# Nanobody recognition of a Treponema hemerythrin family protein

Target, a hemerythrin family protein from Treponema: MSEIKGFEWEDSLSVGYNTIDLHHKKLLTIMGQFKDLFDLPQEEYKLKIGKILKNLSDYTYYHFEEEEKVMKEYGYPYLKEHAEIHKSFIKKIREAIVPLASGNIETGLQFYDFLGRWLVEHIAGADHDWAEYIHKEHPEAQF

Starting nanobody, numbered sequentially along its chain: DVQLVESGGGLVQPGGSLRLSCAASESLFRIGSMAWYRQGPGEQRELVAVISREGKTYYADSVKGRFTISRDNAKNMVYLLMSNLRPEDTAVYYCNRGFIAPWGQGTQVTVSS

Predicted complex (target, then binder):
């Protein structure tokens, strides 16, 4: 039996801005809470999955709004393209809530794997693109 | 209008090396980061490595120390140098950006004695 993959914070994920790094750490913490559900009996899993998915959706939306604010404040040229990536991801989470709340553990695990891979790529890649821009063009920026 | 073309796969023995290439459309490549993914038989696609526009890298634990991602912004190319290959590295390898581009056909890497 394979171990369920965790998506853990590591320092290489840091974008160099404390507030956003804390948001990313919180997202990975919520992913850890999601992972923990897969050790539960199916009945307990069904009682808890809805809250985890709602917490993830709400916090992801909040975090994306805060990221977009800083990109706008500092004139990141590709804000529009980045925000479209955010919209697409939020749509996928929100569309999954009802089906997953009524589904089984195996379906939830597939979505968990997708979310973790998406988040890590997004943080390590696209979020570094805007952060590198701000570090270069606005070295005084703090947030 | 996003296009991604992977190449450089093949059959190698364990311990061998391969260099994968990804040609991306200028519009996709110019904007930002790029990533390599892989999908083994019967598996979901998994993240292998990410490179930001300025060259900062991230690696999955399973490939750290063995794989190197790099990019050539002048040629709109991303590369994955794979060293010390293992049978579990057998997969179709894809490049992409942020899950928003259509997946290419990928390039097959087979590690077998």
């Amino acid at each position: 039996m394979s171990e369920i993959k965790g998506f853990e914070w590591e320092d290489s994920l840091s974008v160099g801005y404390n507030t956003i790094d804390l948001h990313h750490k919180k997202l990975l913490t919520i992913m850890g809470q999601f992972k923990d559900l897969f050790d539960l009996p199916q009945e307990e899993y069904k009682l808890k999955i809805g809250k985890i998915l709602k917490n993830l959706s709400d916090y992801t939306y909040y975090h994306f709004e805060e990221e977009e604010k800083v990109m706008k404040e500092y004139g990141y040229p590709y804000l529009k393209e980045h925000a479209e990536i955010h919209k697409s991801f939020i749509k996928k989470i929100r569309e999954a809530i009802v089906p997953l709340a009524s589904g089984n553990i195996e379906t939830g695990l597939q979505f968990y794997d997708f979310l973790g891979r998406w988040l890590v790529e997004h943080i390590a890649g696209a979020d570094h693109d805007w952060a590198e821009y701000i570090h270069k063009e606005h070295p005084e920026a703090q947030f | 209008d996003v296009q991604l073309v992977e190449s450089g796969g093949g059959l190698v023995q364990p311990g061998g090396s391969l260099r994968l290439s990804c040609a991306a459309s200028e519009s996709l490549f110019r904007i930002g980061s790029m990533a390599w993914y892989r999908q083994g038989p019967g598996e979901q696609r998994e993240l292998v490595a990410v490179i930001s526009r300025e060259g900062k890298t991230y690696y999955a634990d399973s490939v750290k120390g063995r794989f190197t991602i790099s990019r050539d912004n002048a040629k709109n190319m991303v590369y994955l140098l794979m060293s010390n290959l293992r049978p579990e590295d057998t997969a179709v390898y894809y490049c992409n950006r942020g899950f928003i581009a259509p997946w290419g056909q990928g390039t097959q890497v087979t590690v077998s004695s």

Nothing was measured at the bench; all structures and effects on binding were predicted by a model.

## 1. F99R

After F99R, the binder was predicted to bind more tightly. Phe99, in CDR3, had rested against the target's Phe114, Arg117 and Trp118. Arginine instead lay against target Glu121 and formed a salt bridge with it. This charge pairing apparently outweighed the loss of the aromatic packing and of hydrogen bonds elsewhere to target Ala126 and Arg117. The variant became the current lead.

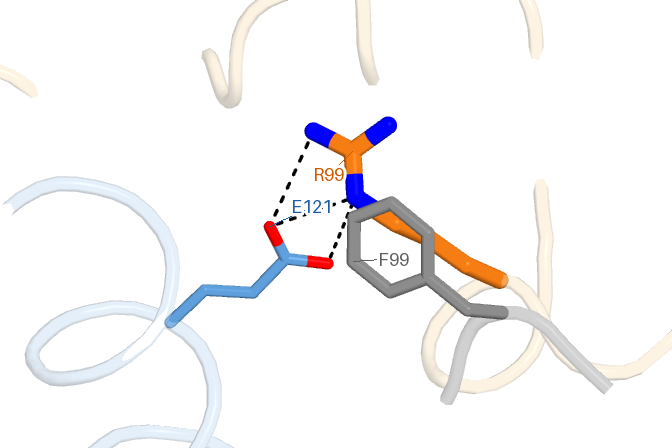
F99R beside target Glu121, with the old binder laid onto the new pose, the old side chain gray, the new one orange and the target residue blue. Each close-up shows one of several predicted models, with close polar atoms joined by dashes; the text goes by what most predictions agree on, which may be fewer bonds.

## 2. I31T and S33L

The I31T/S33L variant had far lower predicted affinity than the current lead. In CDR1, Ile31 had touched target Tyr78, while Ser33 sat against target Gly125 and hydrogen-bonded to Asp129. The variant could not be placed reliably, and the two mutations' effects could not be separated.

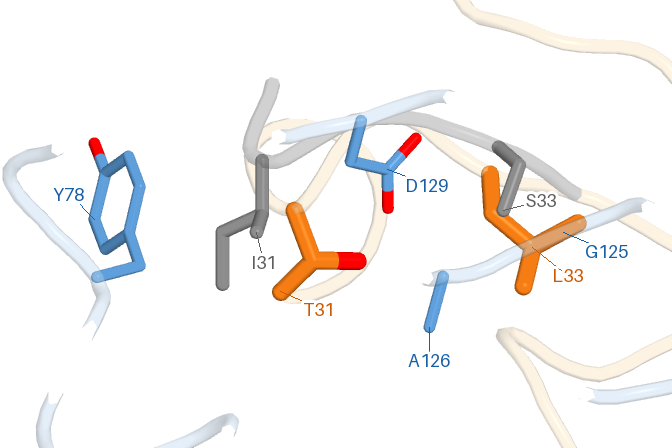
I31T and S33L laid onto the earlier pose, near target Tyr78, Gly125 and Asp129.

## 3. S33G and Y58R

Had the binder taken on S33G and Y58R, the expected result would have been a large loss of binding. Glycine removed the hydroxyl that bonded to target Asp129. Arginine replaced a CDR2 ring that had covered target Glu10, Leu13, Val120 and Ala124. No dependable complex emerged, and either mutation could have been responsible.

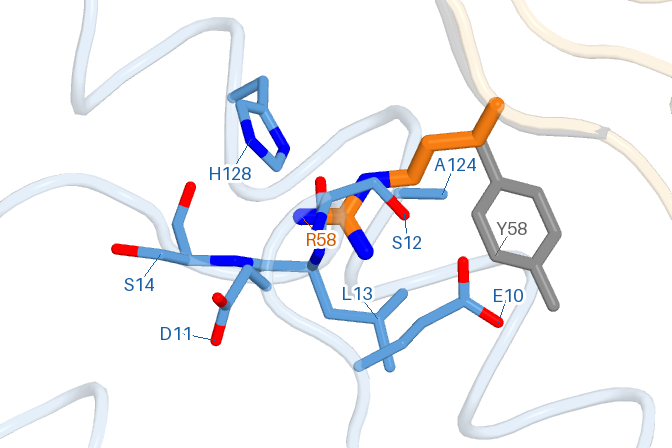
Y58R laid onto the earlier pose, near target Glu10, Leu13 and Ala124.

## 4. S52P

Adding S52P made the modelled binding much weaker. Ser52, in CDR2, had hydrogen-bonded to target Glu132. Proline lacks a hydroxyl and restricts the backbone, either of which might explain why the binder found no convincing position.

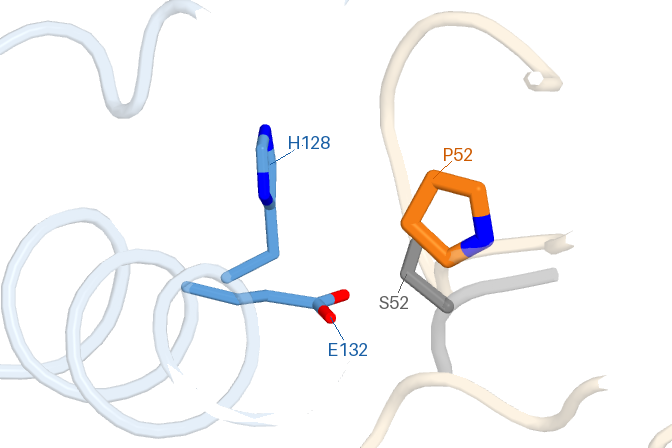
S52P beside target His128 and Glu132.

## 5. Y58R

For the Y58R variant, computed affinity declined sharply. This mutation alone was enough to leave the binding mode uncertain. The target's Leu13, Val120 and Ala124 form a nonpolar patch, which probably suited the flat ring of the binder's Tyr58 better than a flexible, charged chain.

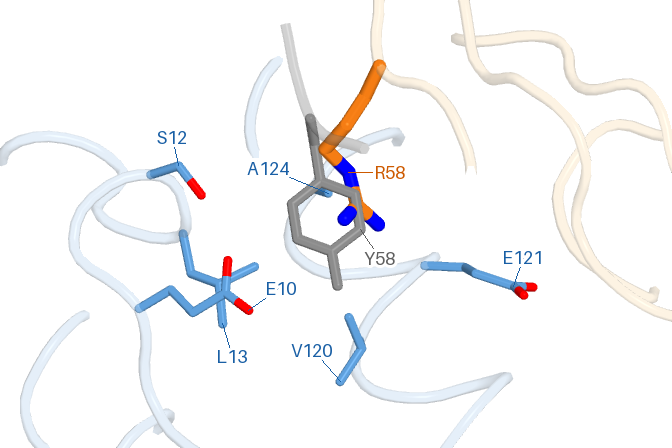
Y58R among target Glu10, Leu13, Val120 and Ala124.

## 6. V50Y

After V50Y, the binder was predicted to bind far more loosely. Val50, in CDR2, had met the small side chain of target Ala124. The variant gave no trustworthy structure, but a tyrosine ring was plausibly too large to fit so near the target helix.

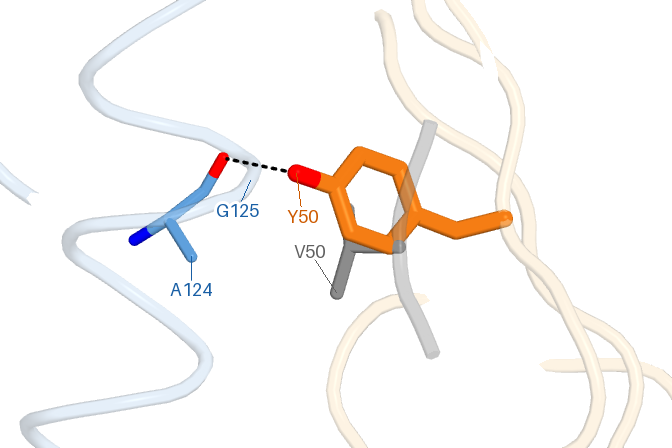
V50Y beside target Ala124 and Gly125.

## 7. G32Q

Variant G32Q was similar to the current lead in predicted affinity. Gly32, in CDR1, had only grazed target Asp129. Glutamine packed against that residue, but the binder's Arg97 lost its salt bridge to it. Gain and loss may have cancelled, and the mutation was not kept.

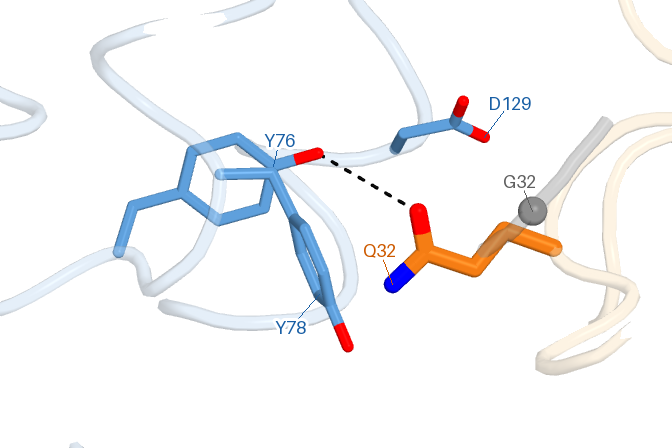
G32Q near target Tyr76, Tyr78 and Asp129.

## 8. S33N and Y58W

Taking on S33N and Y58W cost the binder much of its predicted affinity. Both mutations enlarged interface side chains, the first facing target Gly125 and Asp129, the second the patch around target Leu13. Crowding was possible at either site, but the modelled complex was too uncertain to show it.

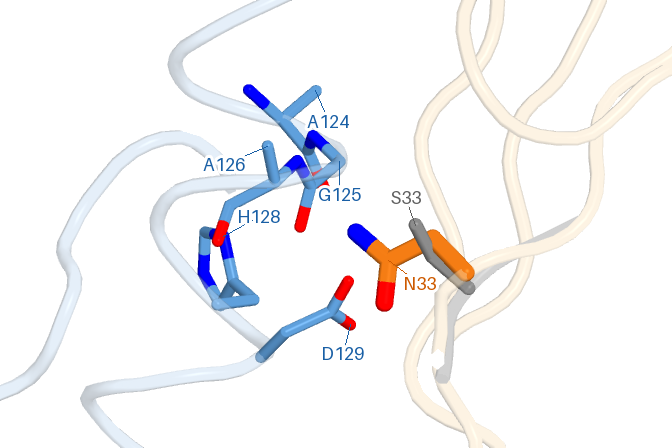
S33N laid onto the earlier pose, near target Gly125, Ala126 and Asp129.

## 9. S33N

Adding S33N alone made the computed binding much weaker. The binder again lacked a reliable placement. Although asparagine can form hydrogen bonds, it probably could not fit against target Gly125 and reach Asp129 as serine had. Because this mutation sufficed for a large loss, the effect of Y58W remained unknown.

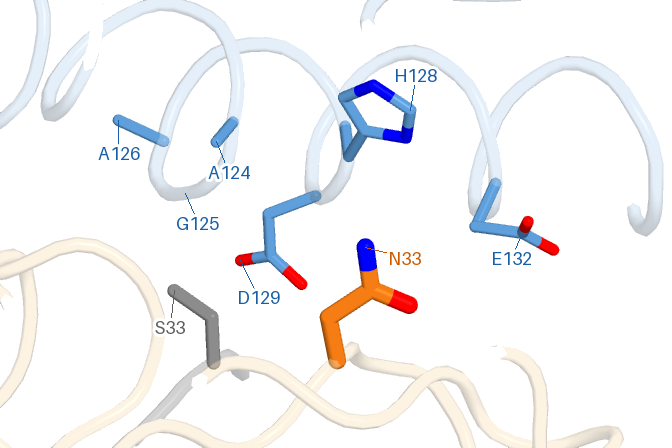
S33N beside target Gly125, His128 and Asp129.

## 10. S52N

For the S52N variant, predicted affinity fell steeply. Asparagine kept a hydrogen bond to target Glu132 and added packing there, and the binder's Leu47 and Arg97 gained contacts too. However, binder Ser33 no longer lay against target Gly125, and binder Tyr37 and Glu54 lost hydrogen bonds to target Glu121 and Glu132, respectively. The larger side chain seemed to have kept its own partner by shifting the wider interface.

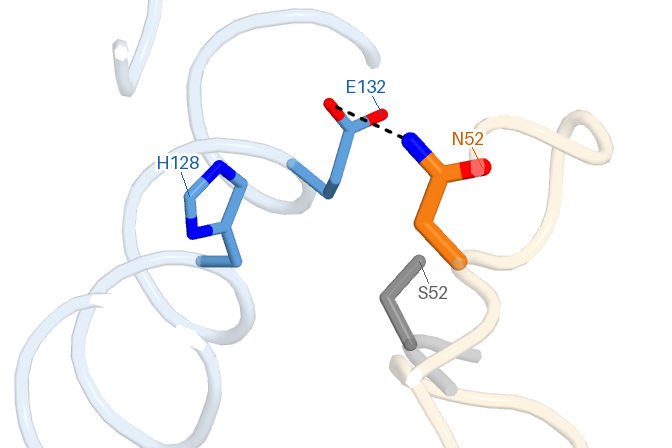
S52N beside target His128 and Glu132.

## 11. E54D and G98R

After E54D and G98R, the binder was expected to bind much more loosely. Aspartate shortened a CDR2 side chain while keeping its negative charge, which had been close to target Glu132. Arginine added bulk in CDR3 where Gly98 had just brushed target Glu121. No credible complex was obtained, and neither mutation could be singled out.

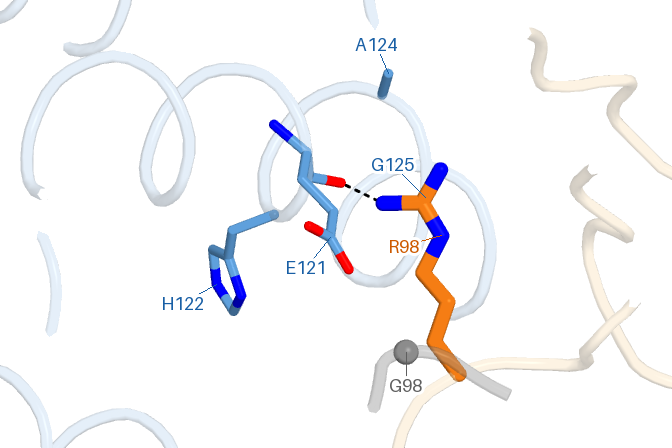
G98R near target Glu121, His122 and Gly125.

## 12. R53K and E54A

The R53K/E54A variant had higher predicted affinity than the current lead. In CDR2, Lys53 made only marginal contact with target Glu132, as arginine had. Ala54 kept the backbone hydrogen bond to Glu132, giving up some packing but removing a negative charge beside it. Relief of repulsion was a likely explanation, although neither mutation was tested alone. Both joined F99R in the current lead.

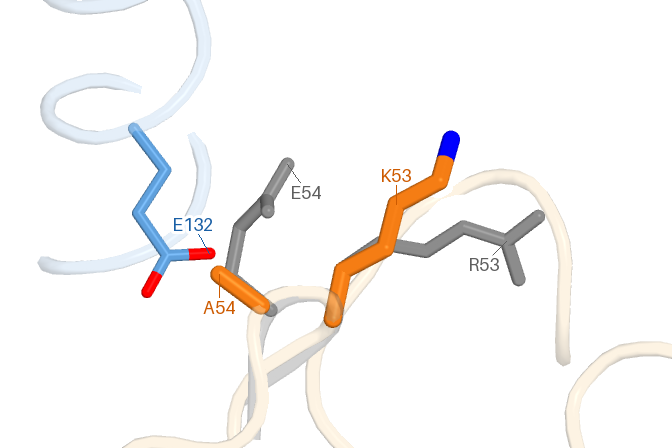
R53K and E54A beside target Glu132.

## 13. K53Y

Had the binder adopted K53Y, its predicted binding would have been essentially unchanged. Lysine had scarcely reached target Glu132, whereas tyrosine hydrogen-bonded to it through the backbone. Such a bond needs no particular side chain, which may explain the tolerance. The current lead kept Lys53.

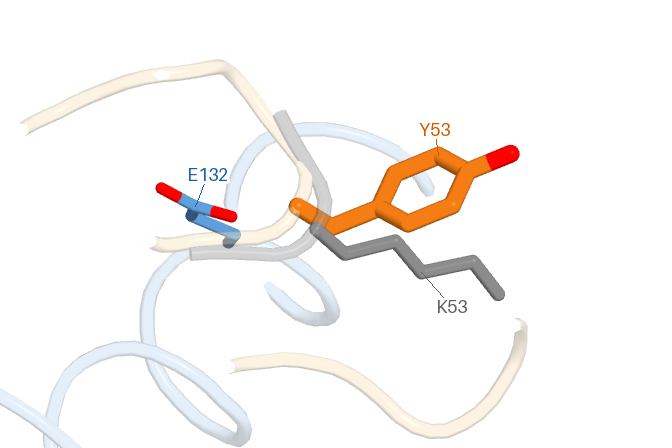
K53Y beside target Glu132.

## 14. S33L

Adding S33L greatly weakened the modelled binding. In the current lead, Ser33 nestled against target Gly125 and hydrogen-bonded both to its backbone and to target Asp129. Leucine, larger and without a hydroxyl, yielded no well-defined complex. Together with S33N, this suggested a site with little room beyond serine.

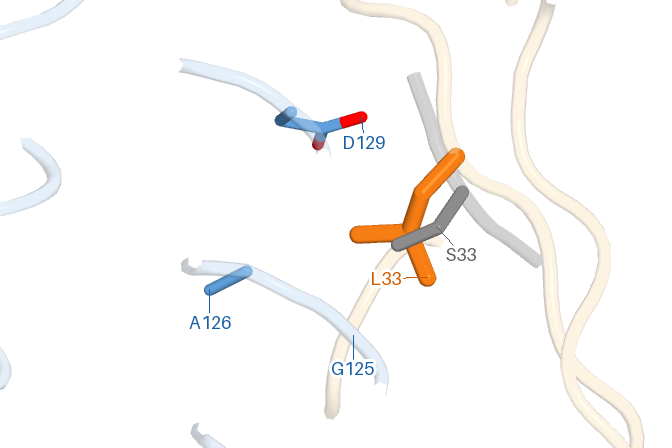
S33L beside target Gly125, Ala126 and Asp129.

## 15. S52D and R99K

For the S52D/R99K variant, computed affinity dropped markedly. Aspartate put a negative charge where binder Ser52 had bonded to target Glu132, inviting repulsion. Lysine kept the charge, though not the shape, with which binder Arg99 had engaged target Glu121. The binder's position was unresolved, as was each mutation's share of the loss.

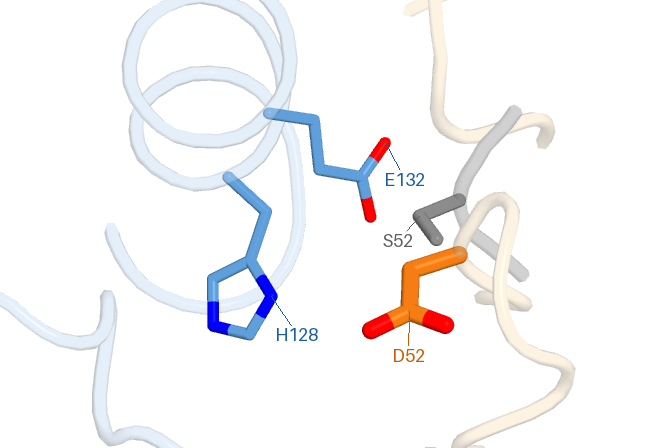
S52D beside target His128 and Glu132.

## 16. R30S

After R30S, the binder was predicted to bind about as before. Arg30, in CDR1, had made glancing contact with target Tyr78, and serine made no lasting contact at all. The position appeared peripheral, and the mutation was not retained.

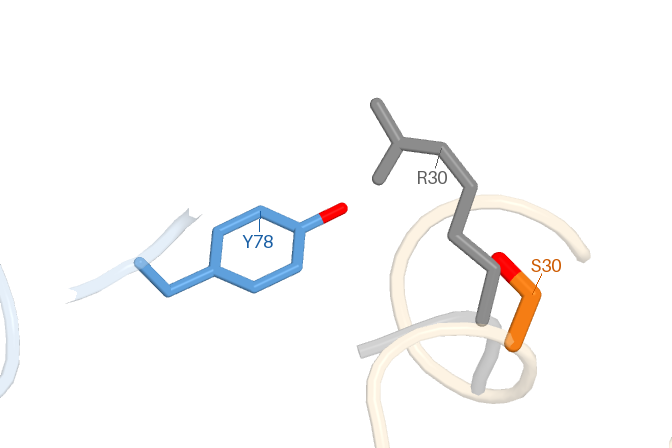
R30S near target Tyr78.

## 17. R97K

Variant R97K exceeded the current lead in predicted affinity. At this CDR3 position, both arginine and lysine formed a salt bridge with target Asp129, so the contacts did not explain the gain. The mutation was carried forward.

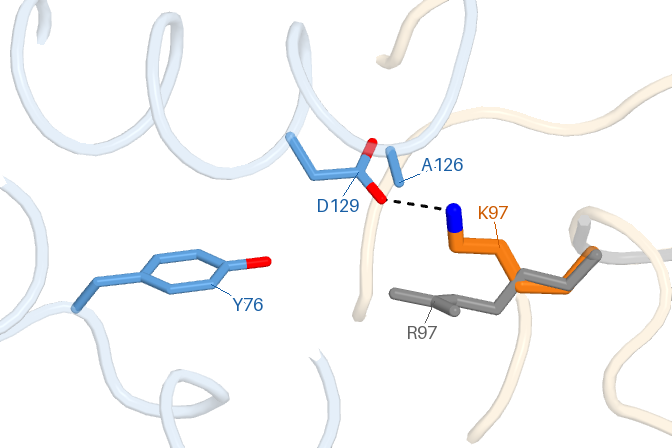
R97K near target Tyr76, Ala126 and Asp129.

## The final design

The best design combined F99R, R53K, E54A and R97K. It was predicted to bind far better than the starting nanobody, with a confidently modelled interface.

Final sequence: DVQLVESGGGLVQPGGSLRLSCAASESLFRIGSMAWYRQGPGEQRELVAVISKAGKTYYADSVKGRFTISRDNAKNMVYLLMSNLRPEDTAVYYCNKGRIAPWGQGTQVTVSS

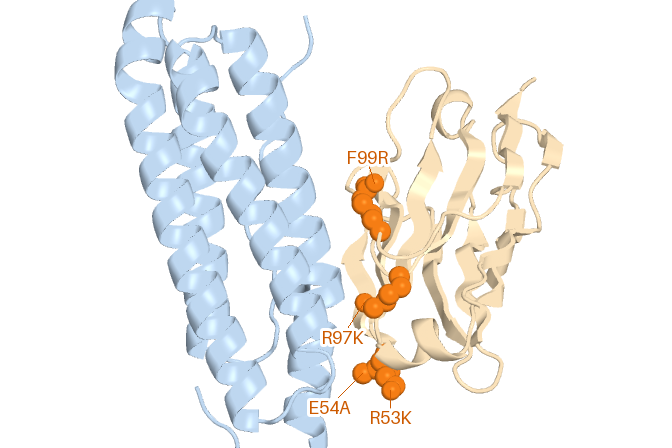
The final complex, with the target pale blue, the binder pale orange and the side chains that differ from the start as orange spheres.

## What this target wants from a binder

The predictions favored positive charges opposite the target's acidic residues: binder Arg99 against target Glu121, and binder Lys97 against target Asp129. The framework added salt bridges from Glu46, Asp61 and Lys64 to target Arg117, Lys5 and Glu10, respectively, though these were never varied. Beside target Glu132, the preferred binder had a neutral Ala54, introduced together with Lys53.

The predictions also favored a close fit. On the binder, this meant small hydroxyl side chains at Ser33 and Ser52 to bond with target Asp129 and Glu132, a compact nonpolar Val50 against target Ala124, and an aromatic Tyr58 over target Leu13, Val120 and Ala124.

The changes to avoid were added bulk at binder positions 33, 50 and 52, proline at 52 and arginine at 58. Acidic side chains near target Glu132 were probably unfavorable as well. Binder positions 30, 32 and 53 tolerated the single mutations tried, with no predicted gain.